# Nanobody swaps against a Streptomyces PDZ domain-containing protein

The target was a PDZ domain-containing protein from Streptomyces.

Target sequence: MKRQTAVAPAPAPSTAPRTAPSAPVVTRLGVEVADDRRPGALVVAVHVPGPGSSAGLVRGDVLLSFGATRVDSAADLARAVARARPGDAVELTVRRRGGGHQQLTAVPGIVT

Starting nanobody, numbered sequentially like the target: EVQLVESGGGLVQAGGSLRLSCVASGIGASVDHMAWYRQPPGNERDWVATIVRDKTNYADSVKGRFTVSRDNAKNTLYLQMNSLEPEDTATYYCWDIGAEIWGQGTLVTVSS

Here is the predicted structure of the unmutated complex.
């Protein structure tokens, strides 16, 4: 560590996942995400079928926004998707491998 | 209960064309939010194309060759496949994003 500061007084849970251990981030996007070195939610798995695969998400994409909500972490994405209305189309912005940005449209599911 | 039935698959030579259909039936059936997936022999299902309202999106491997469309009066989803190549050989499935159901699939074989 580096600098700082973000370390909480409690012993840092070094590699513990941000969410409960029961499942990867169970998003109504049908993707598993993790934190990236830079701001965003890194797609580490895309479930088939699902809202994410149908939107064109691929492993290695970094989600930067979900609708009007900026996404700086996997937890940010989980919260944004949880607030989304199932069945409504939502615009995503991703940084794809190679550095290009792409806008995708997803339809979050009820459970997936 | 909504059901999806794909048709239009067959054997075609490379460079040829096929049009696949997917008919949605049952109470509440619609083709508003639909996707095409394909499963090449011995491989996992891959996303091909999506139509959500007036927006369409395609996997990079099929852009410019495949076109998704629909006829709401017939509750039918279409996939027009042009310039077919042997790597397009797969069972093609339609997927209703909202109802989260598959059709039975239709086999497309593209010979050299």
């Amino acid at each position: 560590m580096k600098r700082q500061t973000a370390v909480a007084p409690a012993p840092a849970p070094s590699t513990a996942p941000r969410t409960a251990p029961s499942a990867p981030v169970v998003t109504r996007l049908g993707v598993e995400v993790a934190d990236d070195r830079r701001p965003g939610a890194l797609v580490v798995a895309v479930h088939v079928p699902g809202p994410g695969s149908s939107a064109g998400l691929v492993r290695g994409d970094v989600l930067l926004s979900f609708g009007a909500t900026r996404v700086d972490s996997a937890a940010d994405l989980a919260r944004a998707v949880a607030r989304a209305r199932p069945g409504d189309a939502v615009e995503l912005t991703v940084r794809r491998r190679g550095g290009g940005h792409q806008q995708l449209t997803a339809v979050p599911g009820i459970v997936t | 209960e909504v059901q999806l039935v794909e048709s239009g698959g067959g054997l075609v030579q490379a460079g040829g064309s096929l049009r696949l259909s997917c008919v949605a039936s049952g109470i509440g059936a619609s083709v508003d939010h639909m996707a095409w997936y394909r499963q090449p022999p011995g491989n996992e299902r891959d996303w091909v194309a999506t139509i959500v309202r007036d927006k369409t999106n395609y996997a990079d491997s099929v852009k410019g060759r495949f076109t998704v469309s629909r006829d709401n009066a017939k509750n039918t989803l279409y996939l027009q496949m042009n310039s077919l190549e042997p790597e397009d050989t797969a069972t093609y499935y339609c997927w209703d994003i909202g109802a989260e159901i598959w059709g039975q699939g239709t086999l497309v074989t593209v010979s050299s």

All structures and binding changes described here were computed, not measured.

## A35P/T50Q

With A35P/T50Q, binding was predicted to be far poorer than for the starting design, which remained the parent (the best design so far). The binder's Thr50, in CDR2, had packed against target Ser54 and hydrogen-bonded to its backbone, while Ala35 in CDR1 grazed the same serine. The candidate had no reliable pose. Glutamine may have been too long for that bond, or proline may have distorted the binder's backbone.

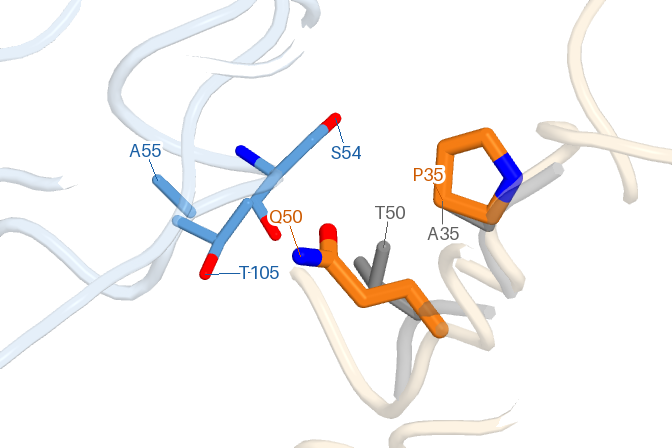
T50Q/A35P overlaid on the parent's pose near target Ser54, Ala55 and Thr105, with old side chains gray, new ones orange and target residues blue. Throughout, dashed lines are the polar contacts of just the one model drawn; the text follows the consensus of the predictions, so the two can differ.

## T50V/V52T/I97L

Benchmarked against the parent, T50V/V52T/I97L ranked far lower for predicted binding and was discarded. The binder's Val52 had rested on target Val107, and Ile97 in CDR3 on Ser54 and Val107. No dependable pose emerged. Valine lacks threonine's hydroxyl at position 50, and Thr52 brought polarity to a hydrophobic contact, although neither effect was isolated.

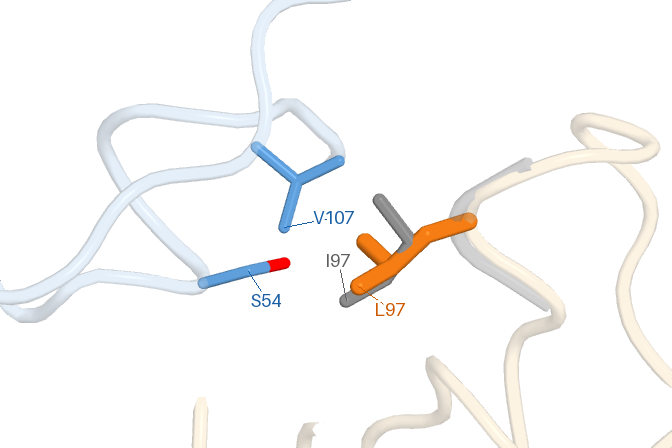
I97L overlaid on the parent's pose beside target Ser54 and Val107.

## K55L/E100L

Predicted binding went down with K55L/E100L, and the parent was kept. The binder's Lys55 had only brushed target Thr105, and Glu100 had brushed Gly109 and Ile110. The candidate could not be placed confidently. Such faint contacts did not explain the loss, though exposed leucines may have suited the interface edge less well than charged side chains.

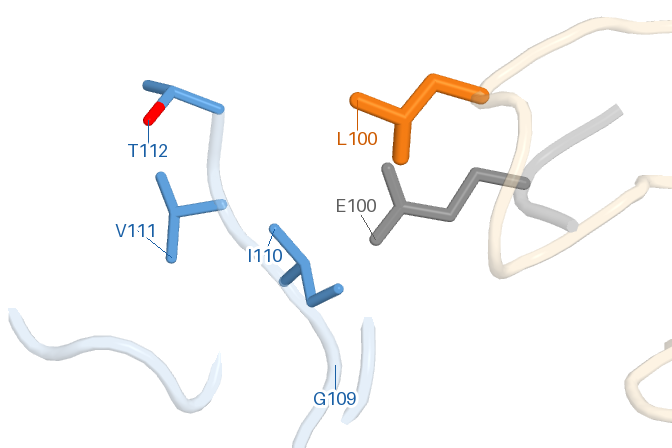
E100L beside target Gly109, Ile110, Val111 and Thr112.

## D32N

With D32N, binding was expected to be better, and this candidate became the parent. The swap removed a negative charge from CDR1 while preserving side-chain size. Neither residue touched the target consistently, so the contacts offered no explanation.

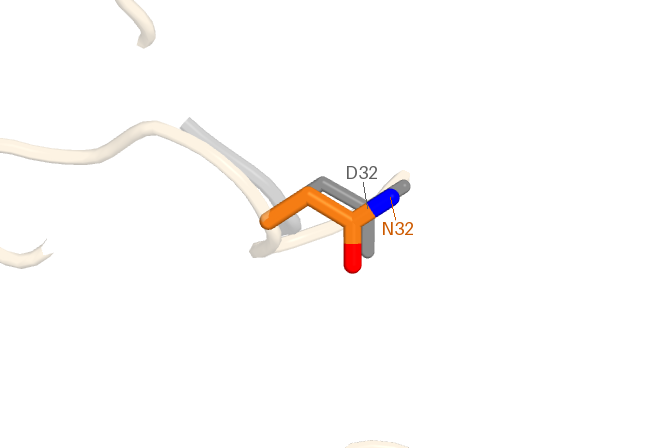
D32N, with no target residue close enough to be drawn.

## I97Y

Compared with the parent, I97Y ranked far lower for predicted binding and was dropped. The binder's Ile97 had lain against target Ser54, in a helix, and Val107, in a loop. With tyrosine, the pose became uncertain. This single swap suggested that a large polar ring fitted the site less well than a compact aliphatic group.

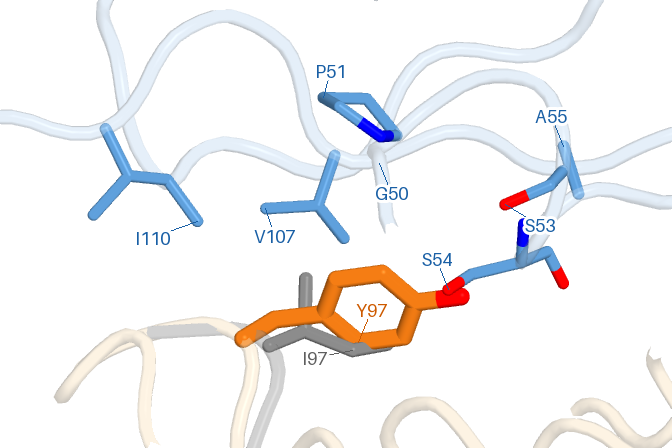
I97Y overlaid on the parent's pose among target Gly50, Pro51, Ser53, Ser54, Ala55, Val107 and Ile110.

## S30N/R53D/G98R

Predicted binding rose sharply with S30N/R53D/G98R, and all three swaps were carried forward. In the binder's CDR3, Gly98 had scarcely reached target Ile110, whereas Arg98 packed against Gly87 and hydrogen-bonded to its backbone. Arginine's long side chain can deliver a donor to a distant carbonyl. Binder position 30 still had no steady contact, and position 53 still only grazed target Ala89. Arg98 was therefore a plausible contributor, but it was not tested alone.

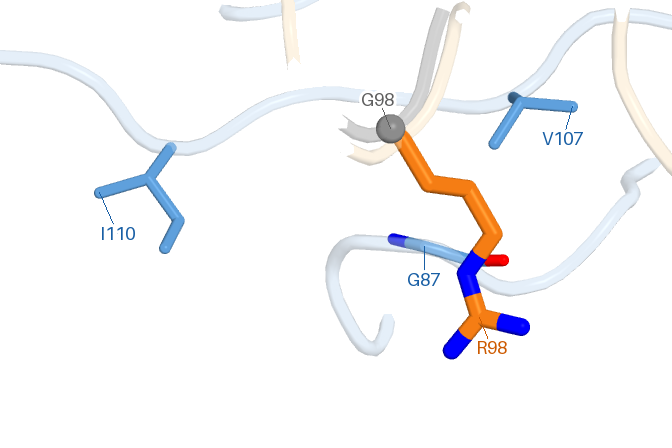
G98R beside target Gly87, Val107 and Ile110.

## N57D/W95L

With N57D/W95L, binding was likely to be much poorer, so the parent stood. The binder's Asn57 had hydrogen-bonded to the backbone of target Ala55, and Trp95 had packed on Pro49. The candidate lacked a trustworthy pose. Aspartate cannot donate a hydrogen bond as the amide can, and leucine offers proline less surface than an indole. Either could have mattered.

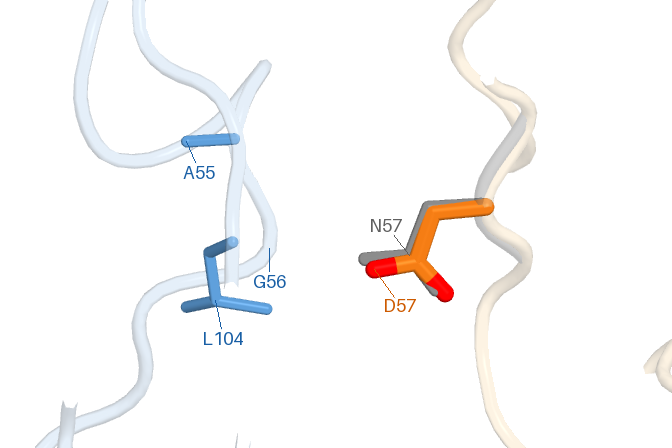
N57D overlaid on the parent's pose near target Ala55, Gly56 and Leu104.

## A35S/N57I

Set against the parent, A35S/N57I ranked much lower for predicted binding and was not kept. The binder's Ser35 gained a hydrogen bond to target Ser54, but Ile57 lost the bond to the Ala55 backbone and only skimmed Ser54 and Ala55. Binder Trp47 also lost its bond to the Ser54 backbone, and Val52 its packing on target Thr105. One new polar contact apparently could not offset this wider disruption.

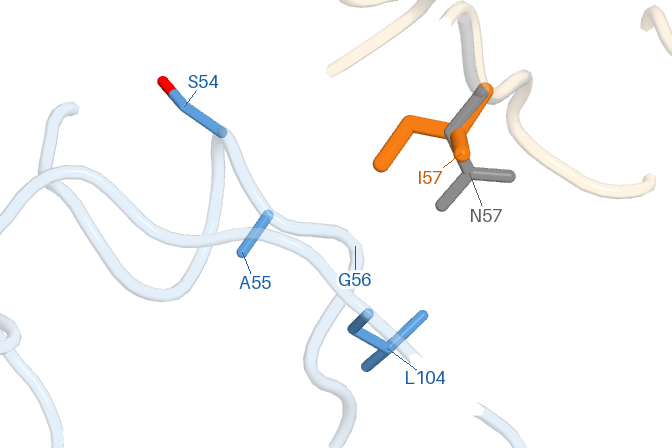
N57I beside target Ser54, Ala55, Gly56 and Leu104.

## A35V/T50A

Predicted binding fell steeply with A35V/T50A, leaving the parent unchanged. Both binder positions had faced target Ser54, and the candidate yielded no reliable pose. Ala50 lacked the hydroxyl for a backbone hydrogen bond, while the branched Val35 may have crowded the serine.

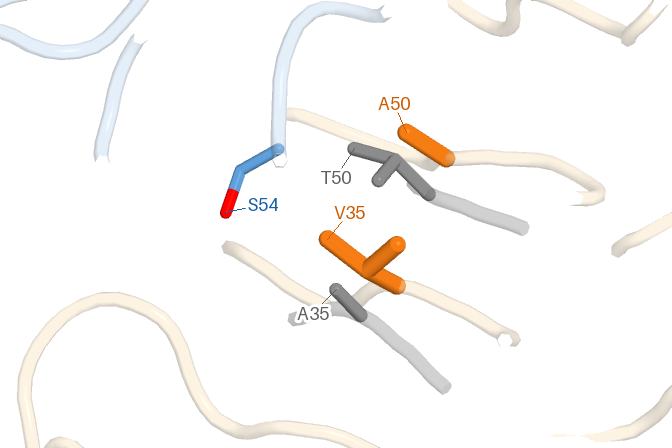
T50A/A35V beside target Ser54.

## A35Q/W95V/I97R

With A35Q/W95V/I97R, binding was expected to be far poorer, and the swaps were discarded. No pose was convincing. The candidate lengthened the binder side chain beside target Ser54, removed the ring on Pro49 and put a charge where isoleucine had met Val107. Each change was a possible cause.

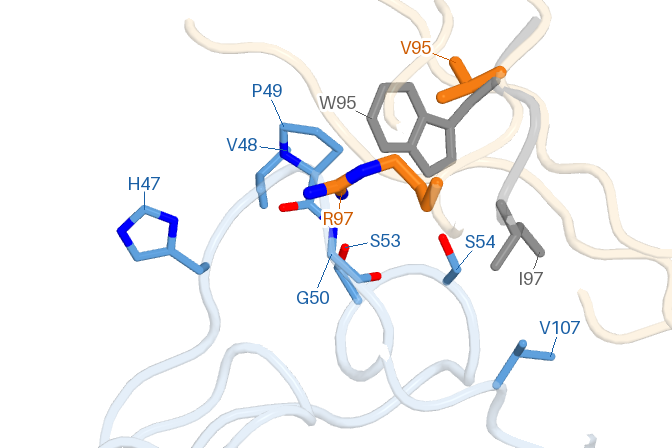
I97R/W95V overlaid on the parent's pose near target His47, Val48, Pro49, Gly50, Ser53, Ser54 and Val107.

## I97Y/E100D

Relative to the parent, I97Y/E100D ranked far lower for predicted binding and was set aside. The binder's Tyr97 retained packing on target Ser54 and Val107 and added a hydrogen bond to Ser54, while Trp95 gained contact with Gly50. However, binder Thr50 stopped packing on target Ser54, Arg98 stopped packing on Gly87, and the shorter Asp100 made no steady contact. Together with the single I97Y swap, this suggested that the ring was accommodated at its neighbors' expense.

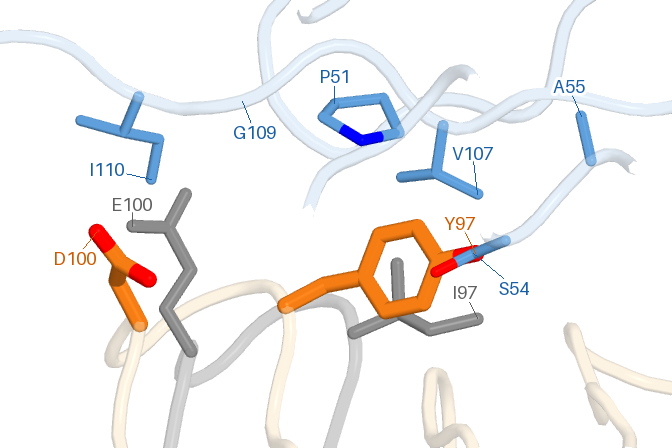
I97Y/E100D near target Pro51, Ser54, Ala55, Val107, Gly109 and Ile110.

## T50Y/W95L

Predicted binding dropped heavily with T50Y/W95L, and the parent was retained. The binder's position on the target became uncertain. Tyrosine kept a hydroxyl at position 50, but probably too far out to reproduce threonine's bond to target Ser54. Leu95 also removed the aromatic face that had met target Pro49.

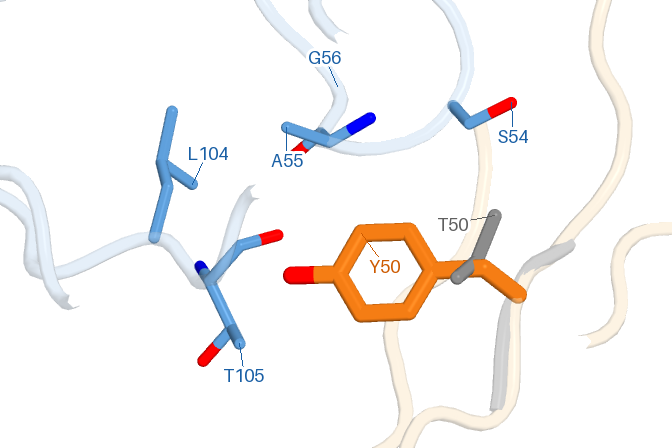
T50Y overlaid on the parent's pose near target Ser54, Ala55, Gly56, Leu104 and Thr105.

## T50V/E100P

With T50V/E100P, binding was predicted to be much poorer, and neither swap was kept. The candidate had no dependable pose. Val50 matched threonine's shape but could not make a side-chain hydrogen bond to target Ser54. Pro100 may also have constrained CDR3 where glutamate had brushed target Gly109 and Ile110.

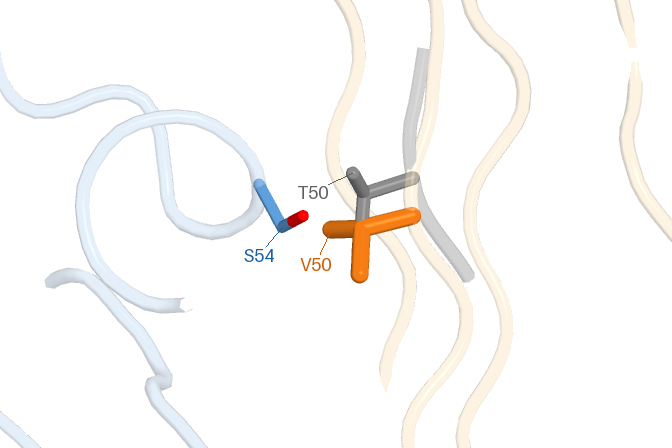
T50V beside target Ser54.

## H33A/I97L

Benchmarked against the parent, H33A/I97L ranked higher for predicted binding and replaced it. The binder's His33 had packed on target Val107, which Ala33 only grazed. Leu97 preserved the contacts with Ser54 and Val107, and binder Lys55 gained packing on target Glu91. Removing the histidine ring may have let leucine settle more comfortably, although the two swaps were not separated. The result also suggested that leucine alone had not caused the loss with T50V/V52T/I97L.

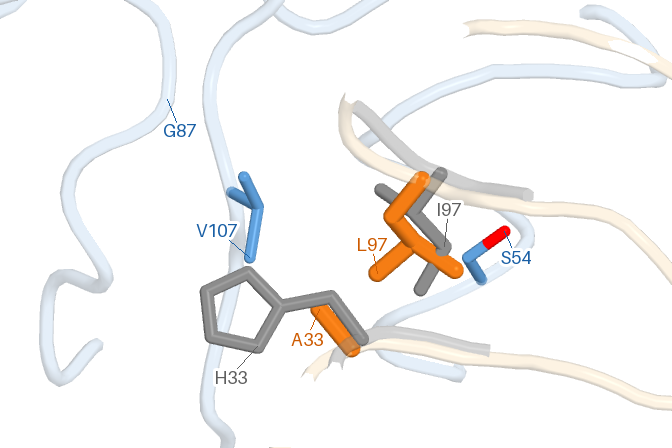
I97L/H33A near target Ser54, Gly87 and Val107.

## W95I

Predicted binding went down with W95I, so the parent was kept. The binder's Ile95 still packed on target Pro49, and framework Arg45 joined it, but Thr50 lost its packing on target Ser54. Tryptophan's broad ring probably covered the proline better and helped seat the neighboring helix.

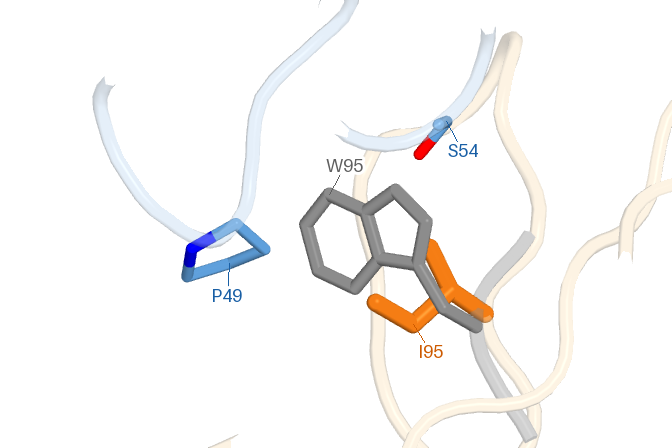
W95I beside target Pro49 and Ser54.

## T50I/L97V/E100Q

With T50I/L97V/E100Q, binding was expected to be far poorer, and the candidate was dropped. The binder's Ile50 packed on target Ser54 without the backbone hydrogen bond, and the shorter Val97 reached Val107 but no longer Ser54. Gln100 lost the bond that Glu100 had made to the target's Ile110 backbone in this parent. Binder Asn57 also switched its hydrogen bond from target Ala55 to Gln102. These losses probably added up.

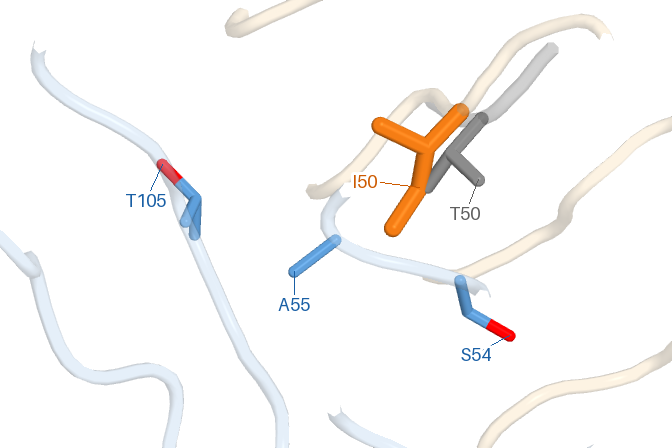
T50I beside target Ser54, Ala55 and Thr105.

## The final design

The best design carried S30N/D32N/H33A/R53D/I97L/G98R. It ranked far above the start for predicted binding, and its interface was modelled with confidence.

Final sequence: EVQLVESGGGLVQAGGSLRLSCVASGIGANVNAMAWYRQPPGNERDWVATIVDDKTNYADSVKGRFTVSRDNAKNTLYLQMNSLEPEDTATYYCWDLRAEIWGQGTLVTVSS

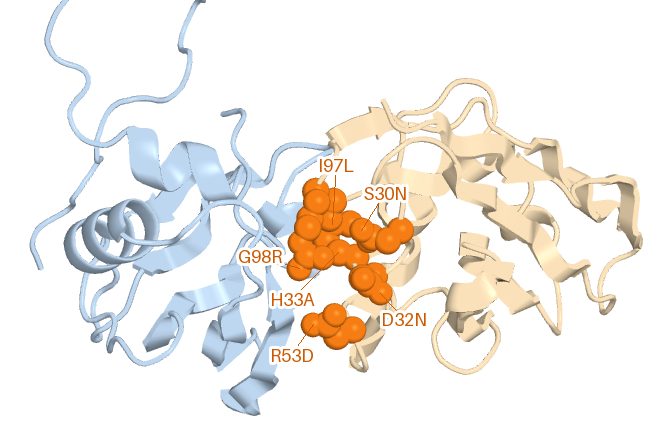
The final complex, with the target pale blue, the binder pale orange and side chains that differ from the start as orange spheres.

## What the predictions favored

The predictions favored a binder that held the target's Ser53–Ala55 helix through hydrogen bonds. Binder Tyr37 bonded to Ser53 and Ser54, Trp47 and Thr50 to the Ser54 backbone, and Asn57 to the Ala55 backbone. A short hydroxyl-bearing side chain at 50, an amide at 57 and a small alanine at 35 appeared preferable. Every candidate altering these three positions fared much worse, though always with more than one swap.

Target Pro49 favored aromatic cover, supplied by binder Tyr37, Trp95 and Trp102, of which only Trp95 was varied. Target Val107 suited medium aliphatic side chains, namely binder Val52 and Leu97, the latter paired with a small Ala33. At the edges, long charged binder residues reached polar partners: Arg98 the target's Gly87 backbone, Glu100 the Ile110 backbone, and Lys55 the Glu91 side chain through a salt bridge. Asparagine was favored over aspartate at binder position 32 for reasons the contacts did not reveal.

The predictions argued against tyrosine at 97, a smaller aliphatic residue at 95, and giving up existing hydrogen bonds to the target backbone for new contacts elsewhere.